Client: My target is the HTH merR-type domain-containing protein from Alphaproteobacteria, or possibly one domain of it, and my binder is a nanobody.

Target: MKIGAVAEALGMPSSTIRYYERVGLIEPIGRVAGRREFDEQSILTLRFLKLAQSAGFALSEIRQLLNIGFGEERQNNDWLVFLQNKRIAVKAQMEDLRHMDEMLKKFEGCNCATLSECMSGSSVK

Starting nanobody: QVQLQESGGGLVQAGGSLRLSCAASGGISSIYMMAWFRQAPGKAREFAAGILYSNGKTDYEDSVKGRFTISRDNAKNTMYLQMNSLKPEDTAVYYCAAIDPSSTNLDDFEGAFNYWGKGTQVTVSS

Predicted complex (target, then binder):
Amino acid sequence: MKIGAVAEALGMPSSTIRYYERVGLIEPIGRVAGRREFDEQSILTLRFLKLAQSAGFALSEIRQLLNIGFGEERQNNDWLVFLQNKRIAVKAQMEDLRHMDEMLKKFEGCNCATLSECMSGSSVK
Amino acid sequence: QVQLQESGGGLVQAGGSLRLSCAASGGISSIYMMAWFRQAPGKAREFAAGILYSNGKTDYEDSVKGRFTISRDNAKNTMYLQMNSLKPEDTAVYYCAAIDPSSTNLDDFEGAFNYWGKGTQVTVSS
């Protein structure tokens, strides 16, 4: 697929895909008439990068995950600790989002004049 | 804190050459990528050339490709930009910049650069 079609399919700007290429996170399979082309494996990698971006992952963390040979056994304890730590961080983000969802539900039912009134629940301060 | 210092700028006639240097100092243990950006008068700053530290892969903006060569000397923590066949359009302040591996800015390439030098002026006369 060409970069423009990939960008549209993923909801990702072509500039972001070029950024990932510049920093060595992806490579196109080649060029046809000077335009970048990407295969299904590159598209799966881009989907992962989009998730990692939204979760606030650092470049070093993404490079480490991309350099893991998923077809090779990993018995390095440092790799497992890294994954466990990232899961803890992601779970903390999920909990924050859950709290925000609960707060928004309160706002849907609130006749409050201000945010402070809604955050205080049934009492006004 | 990482500090970047450019040198090698100056005045040169069209068709001439300059070599820019960027010395890195401070407490950075590794660099993900180093690059040269340039800003012509009245224009936005733009990427010119970059080098990945993991494998030495280089990248160039189309307007400088074939004329500029980026390289590094890891023993001296120094990056170089050899600029050949210079044109008046190359007149700009040239900035050295670096990406720290801890950067979380994954949607804005220029914004991913954590460290910036003060810049060095390159002026190409016609």

Where does it sit?

Consultant: On a patch of helices and loops around target Y19 to V23 and Q53 to R63. Numbering is sequential along each chain, with no antibody scheme. All structures and binding outcomes here are computed, and none is measured.

Client: What does I99R/D108S do to the nanobody?

Consultant: It is predicted to bind much worse, with no reliable pose. In CDR3, I99 grazes target V23 and L59, and D108 grazes target Y19. A charge beside those hydrophobic residues may be costly, but either mutation could be responsible.

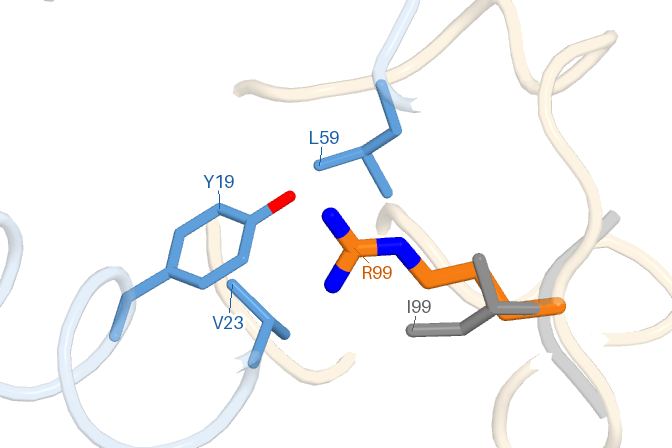
I99R overlaid on the earlier pose near target Y19, V23 and L59, with the old side chain gray, the new one orange and target residues blue. Here and below, any dashes link polar atoms that lie close in one sampled model; only those that persist from model to model count as bonds in the text.

Client: And Y53S, in CDR2?

Consultant: Predicted binding is essentially unchanged. Neither side chain makes a lasting contact with the target, so the ring seems dispensable. The starting sequence remains the best design so far.

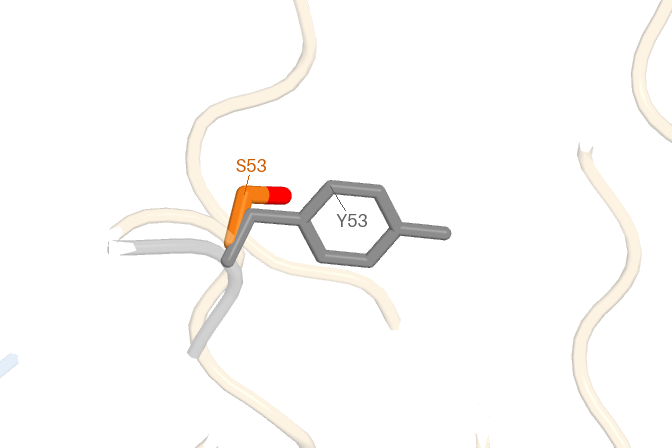
Y53S, with no target residue near enough to draw.

Client: How about L52W/D107L?

Consultant: Predicted affinity falls sharply, and the complex becomes uncertain. L52 in CDR2 rests against target V23, while D107 in CDR3 hydrogen-bonds to target Q53. Tryptophan may be too bulky, and a leucine side chain cannot form that bond.

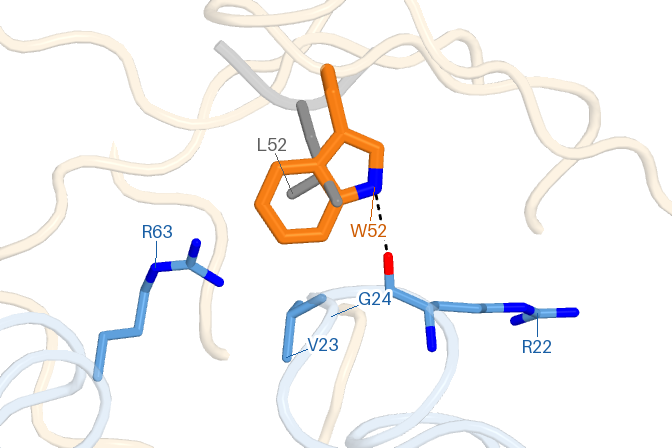
L52W with target R22, V23, G24 and R63.

Client: What happens with S54K/F109V?

Consultant: This variant underperforms badly in silico, without a dependable pose. F109 in CDR3 covers target Y19, R22 and V23, a surface valine probably cannot span. S54 in CDR2 brushes target R63, so lysine could also bring like charges together.

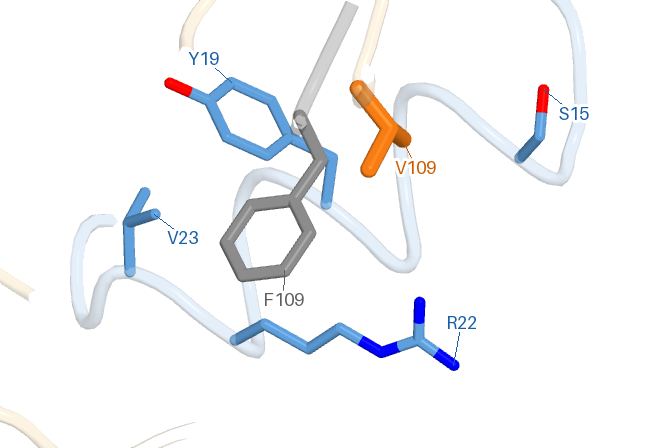
F109V with target S15, Y19, R22 and V23.

Client: And I99L/P101A, both in CDR3?

Consultant: It is predicted to bind better. L99 settles against target L59, which isoleucine only skims. A101 keeps proline's hydrogen bonds to target S60 and adds a backbone bond with target L59, plausibly because alanine has the amide hydrogen that proline lacks. Their separate shares are unknown, and both carry forward in the best design so far.

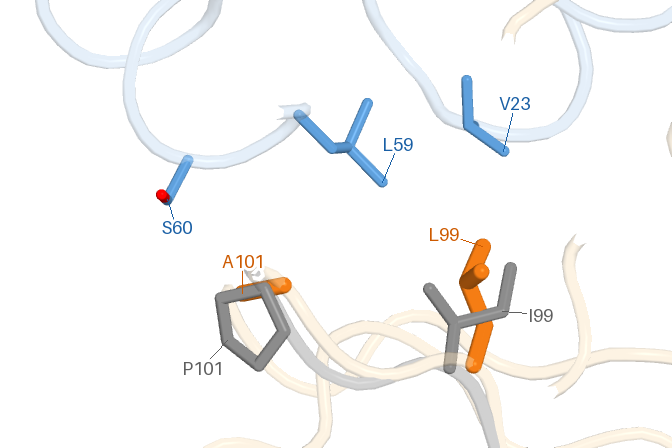
P101A and I99L with target V23, L59 and S60.

Client: What about Y32R/K57I/A101L on top of that?

Consultant: That is a far poorer predicted binder, with no trustworthy placement. Y32 in CDR1 lies against target V23, L59 and R63 and hydrogen-bonds to the V23 backbone. K57 in CDR2 forms a salt bridge with target E27. Losing the ring, losing that bridge or crowding the backbone bonds at binder position 101 could each contribute.

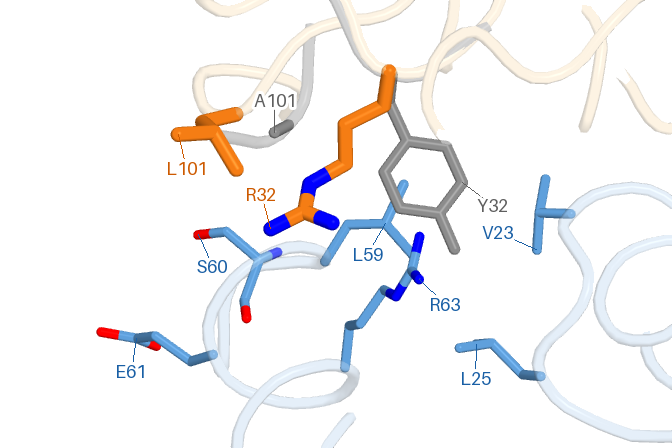
Y32R and A101L overlaid on the earlier pose, with target V23, L25, L59, S60, E61 and R63.

Client: What does S103T do?

Consultant: Predicted affinity rises. This CDR3 residue keeps its backbone hydrogen bond with target L59 and now also nestles against that leucine. Threonine's extra methyl group likely supplies the added hydrophobic contact. S103T joins the best design so far.

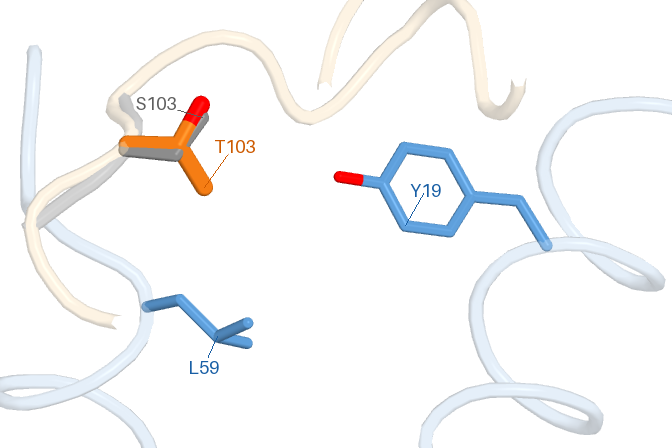
S103T with target Y19 and L59.

Client: And L106I?

Consultant: Predicted binding is reduced. L106 in CDR3 fits among target Y20, Q53, L59 and I62, with its backbone hydrogen-bonded to Y20. Isoleucine keeps that bond but trades target L59 for Y19. Branching nearer the backbone seems to suit this hollow less well, even though binder Y32 gains a hydrogen bond to target R63.

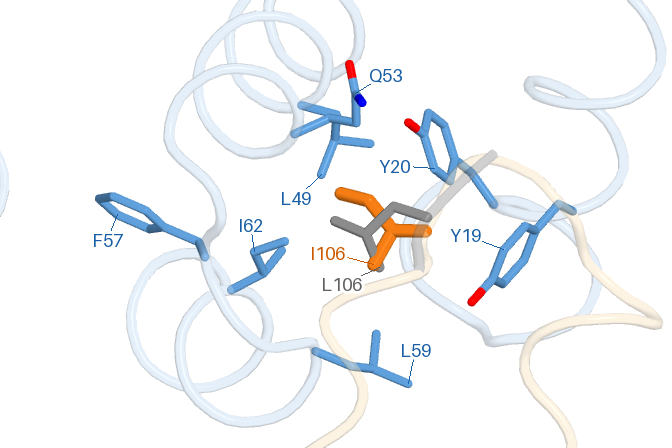
L106I with target Y19, Y20, L49, Q53, F57, L59 and I62.

Client: How does S29D/K57R fare?

Consultant: Predicted affinity stays about level. Position 29 in CDR1 has no persistent target contact either way, and arginine preserves the salt bridge with target E27. Binder T104 loses touch with target G56, at no evident cost. Neither mutation is kept.

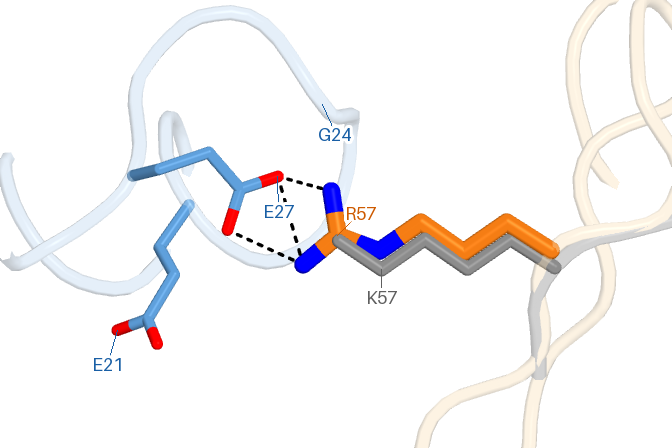
K57R with target E21, G24 and E27.

Client: What about L99E?

Consultant: It is predicted to bind far worse, and no credible pose emerges. L99 leans on target L59, so glutamate probably puts a charge where a hydrophobic side chain is needed. The earlier variant with arginine here fits that reading.

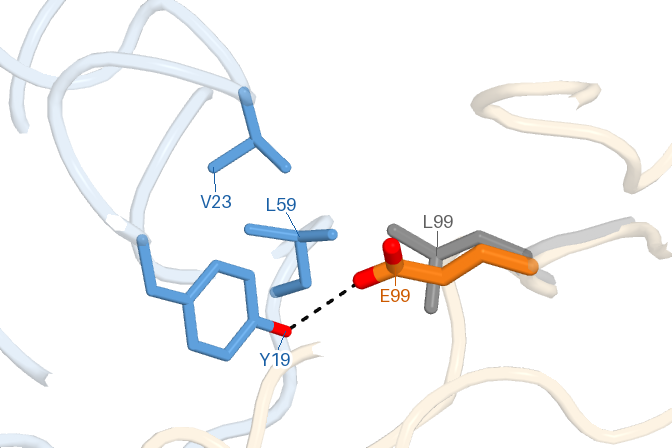
L99E with target Y19, V23 and L59.

Client: And A101H/T104Y/D108L, all in CDR3?

Consultant: Predicted binding is greatly reduced. H101 still touches target S60 and pairs with its backbone, but loses the other hydrogen bonding to S60 and L59. Y104 adds target F57 to threonine's contacts with G56 and A58, L108 still only skims target Y19, and binder Y32 gains a bond to target R63. The lost hydrogen bonds are a plausible cause, though no mutation is isolated.

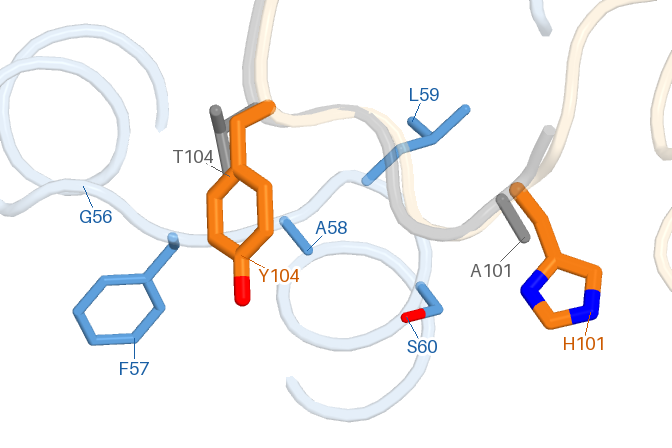
T104Y and A101H with target G56, F57, A58, L59 and S60.

Client: What comes of Y32K/S102W/L106V?

Consultant: Predicted affinity drops steeply, leaving the binding mode unresolved. Lysine replaces the ring beside target R63 with a like charge, and valine shortens the side chain reaching target L59 and I62. Tryptophan adds bulk in CDR3 where serine just brushes target A58. Any of these could matter.

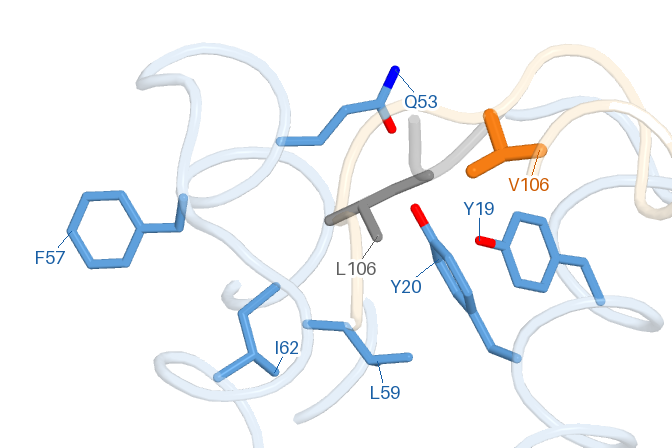
L106V overlaid on the earlier pose, with target Y19, Y20, Q53, F57, L59 and I62.

Client: How about A101L/L106T?

Consultant: It underperforms by a wide margin in silico. L101 lies against target L59 and S60 but, like histidine, gives up the backbone bond with L59 and part of the bonding to S60. T106 retains its backbone bond to target Y20 and contact with L59 and I62, yet no longer fits snugly against Y20 and Q53. Binder T104 leaves target G56, while binder Y32 bonds to target R63. Both mutations plausibly loosen CDR3's fit.

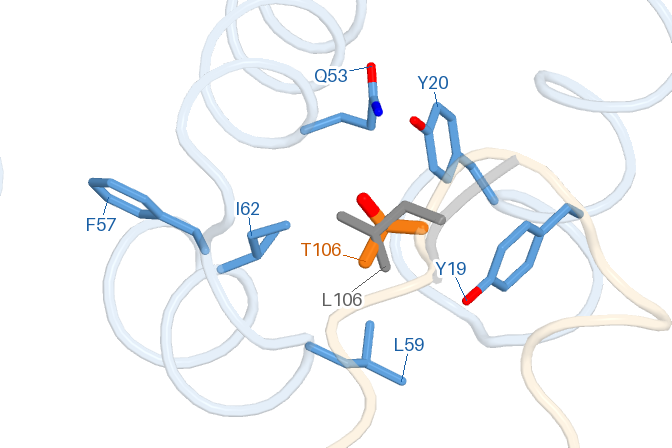
L106T with target Y19, Y20, Q53, F57, L59 and I62.

Client: And M33T/T103I/F109R?

Consultant: This is a much poorer predicted binder, with no convincing docked position. M33 in CDR1 lightly touches target R22 and V23, and T103 sits against target L59. F109R is a natural suspect, since it swaps a ring for a positive charge beside target R22, but the other mutations may contribute.

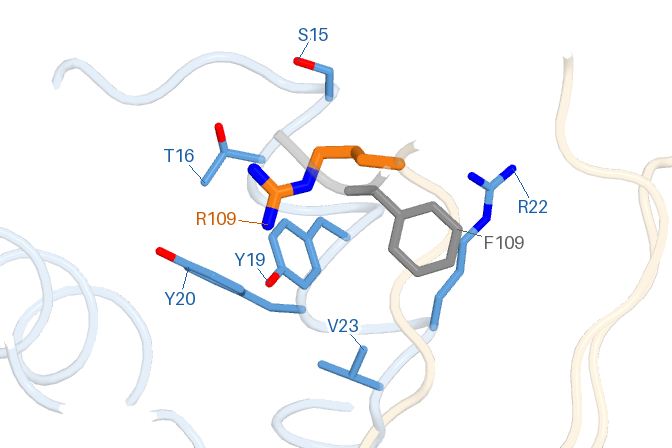
F109R overlaid on the earlier pose, with target S15, T16, Y19, Y20, R22 and V23.

Client: What does A101Y/F109Y do?

Consultant: Predicted binding is severely reduced, and the pose is unreliable. Tyrosine may crowd the backbone pairing near target S60, consistent with the other bulky replacements for A101. At binder position 109, the added hydroxyl may fit poorly among target Y19, R22 and V23, though that is not tested alone.

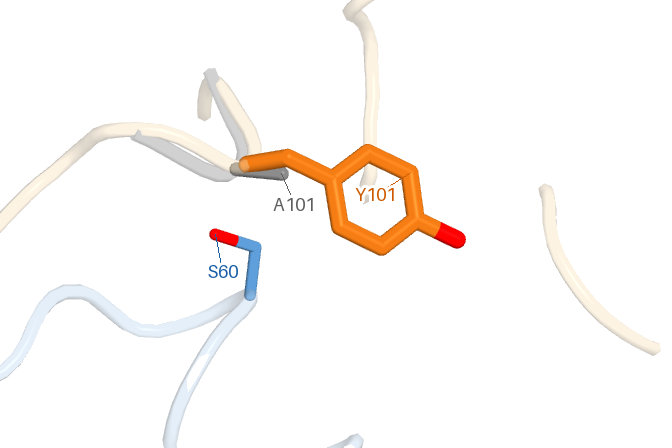
A101Y with target S60.

Client: What about K57R by itself?

Consultant: It is predicted to bind about as well as the best design so far. Both residues form the salt bridge with target E27, so either positive side chain seems to serve. The lysine stays.

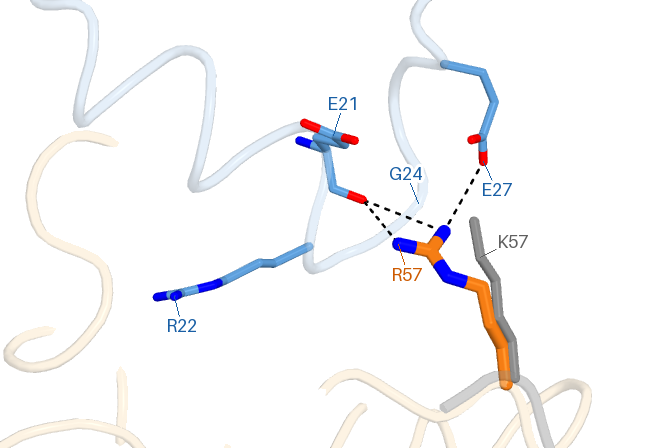
K57R with target E21, R22, G24 and E27.

Client: And S54F/K57R/N114A?

Consultant: It outperforms the best design so far in silico. Where serine only grazes target R63, F54 lies against R63, I68 and G69. R57 keeps the bridge with target E27 and adds hydrogen bonds to the backbone of target E21 and R22. Position 114 in CDR3 makes no regular contact before or after. Since K57R alone is neutral, the ring's wider coverage is the likeliest explanation, though it is not isolated. All three carry forward.

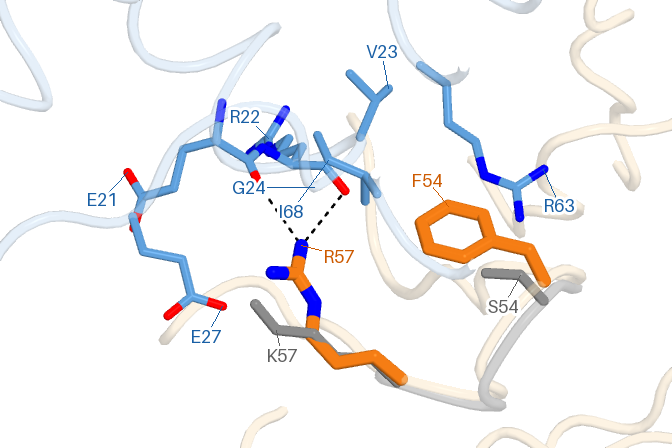
K57R and S54F with target E21, R22, V23, G24, E27, R63 and I68.

Client: How does Y32F/L106F compare?

Consultant: Predicted binding is about the same. F32 keeps the contacts with target V23, L59 and R63 without tyrosine's hydrogen bond. F106 keeps leucine's neighbors and adds target Y19, but loses the backbone bond to Y20. Binder R57 also loses its bridge with target E27, and binder F109 its contact with target V23. The contacts don't fully explain why these losses cost so little. Neither mutation is kept.

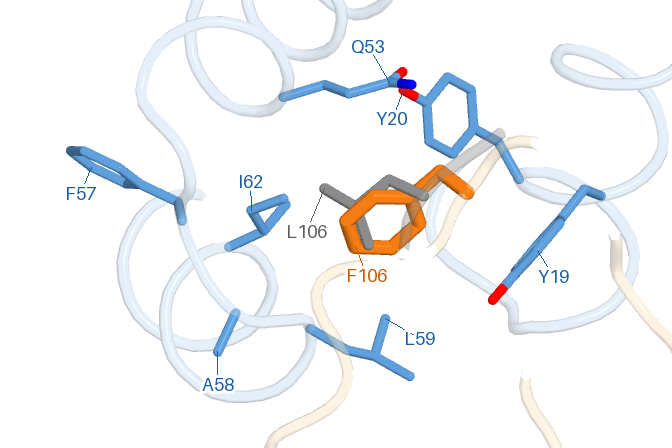
L106F with target Y19, Y20, Q53, F57, A58, L59 and I62.

Client: Which design is best overall?

Consultant: The one carrying S54F/K57R/I99L/P101A/S103T/N114A. It is predicted to bind far better than the start, with moderate confidence in the modelled interface.

Final nanobody: QVQLQESGGGLVQAGGSLRLSCAASGGISSIYMMAWFRQAPGKAREFAAGILYFNGRTDYEDSVKGRFTISRDNAKNTMYLQMNSLKPEDTAVYYCAALDASTTNLDDFEGAFAYWGKGTQVTVSS

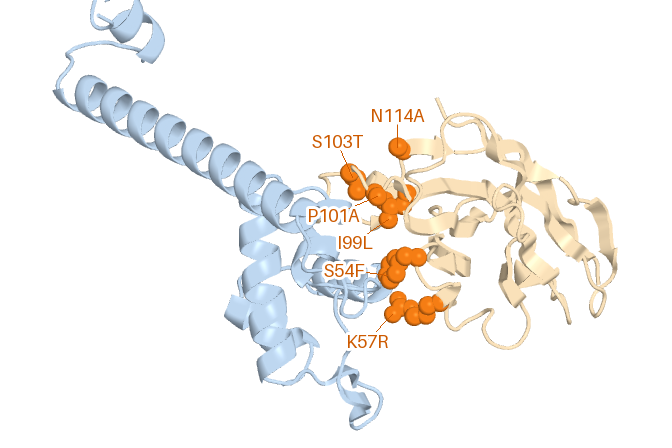
The whole final complex, with the target pale blue, the binder pale orange and side chains that differ from the start as orange spheres.

Client: So what does this target want from a binder?

Consultant: The predictions favor close hydrophobic contact around target L59, using leucine at binder position 99, threonine at 103 and leucine at 106, where phenylalanine also appears tolerated. A small residue at binder position 101 suits the backbone pairing with target L59 and S60. Aromatic rings at binder positions 32 and 109 cover the surface around target V23, and one at 54 probably helps by reaching target I68 and G69.

The favored design also pairs a positive side chain at binder position 57 with target E27, and binder D107 with target Q53. Its framework F47 and E61 and its CDR2 D59 meet target R22, though none is varied here.

The predictions argue against charge at binder position 99 and isoleucine at 106. With less certainty, since these come only in combinations, they also disfavor bulk at 101, valine or threonine at 106, positive charge at 32 and replacing F109.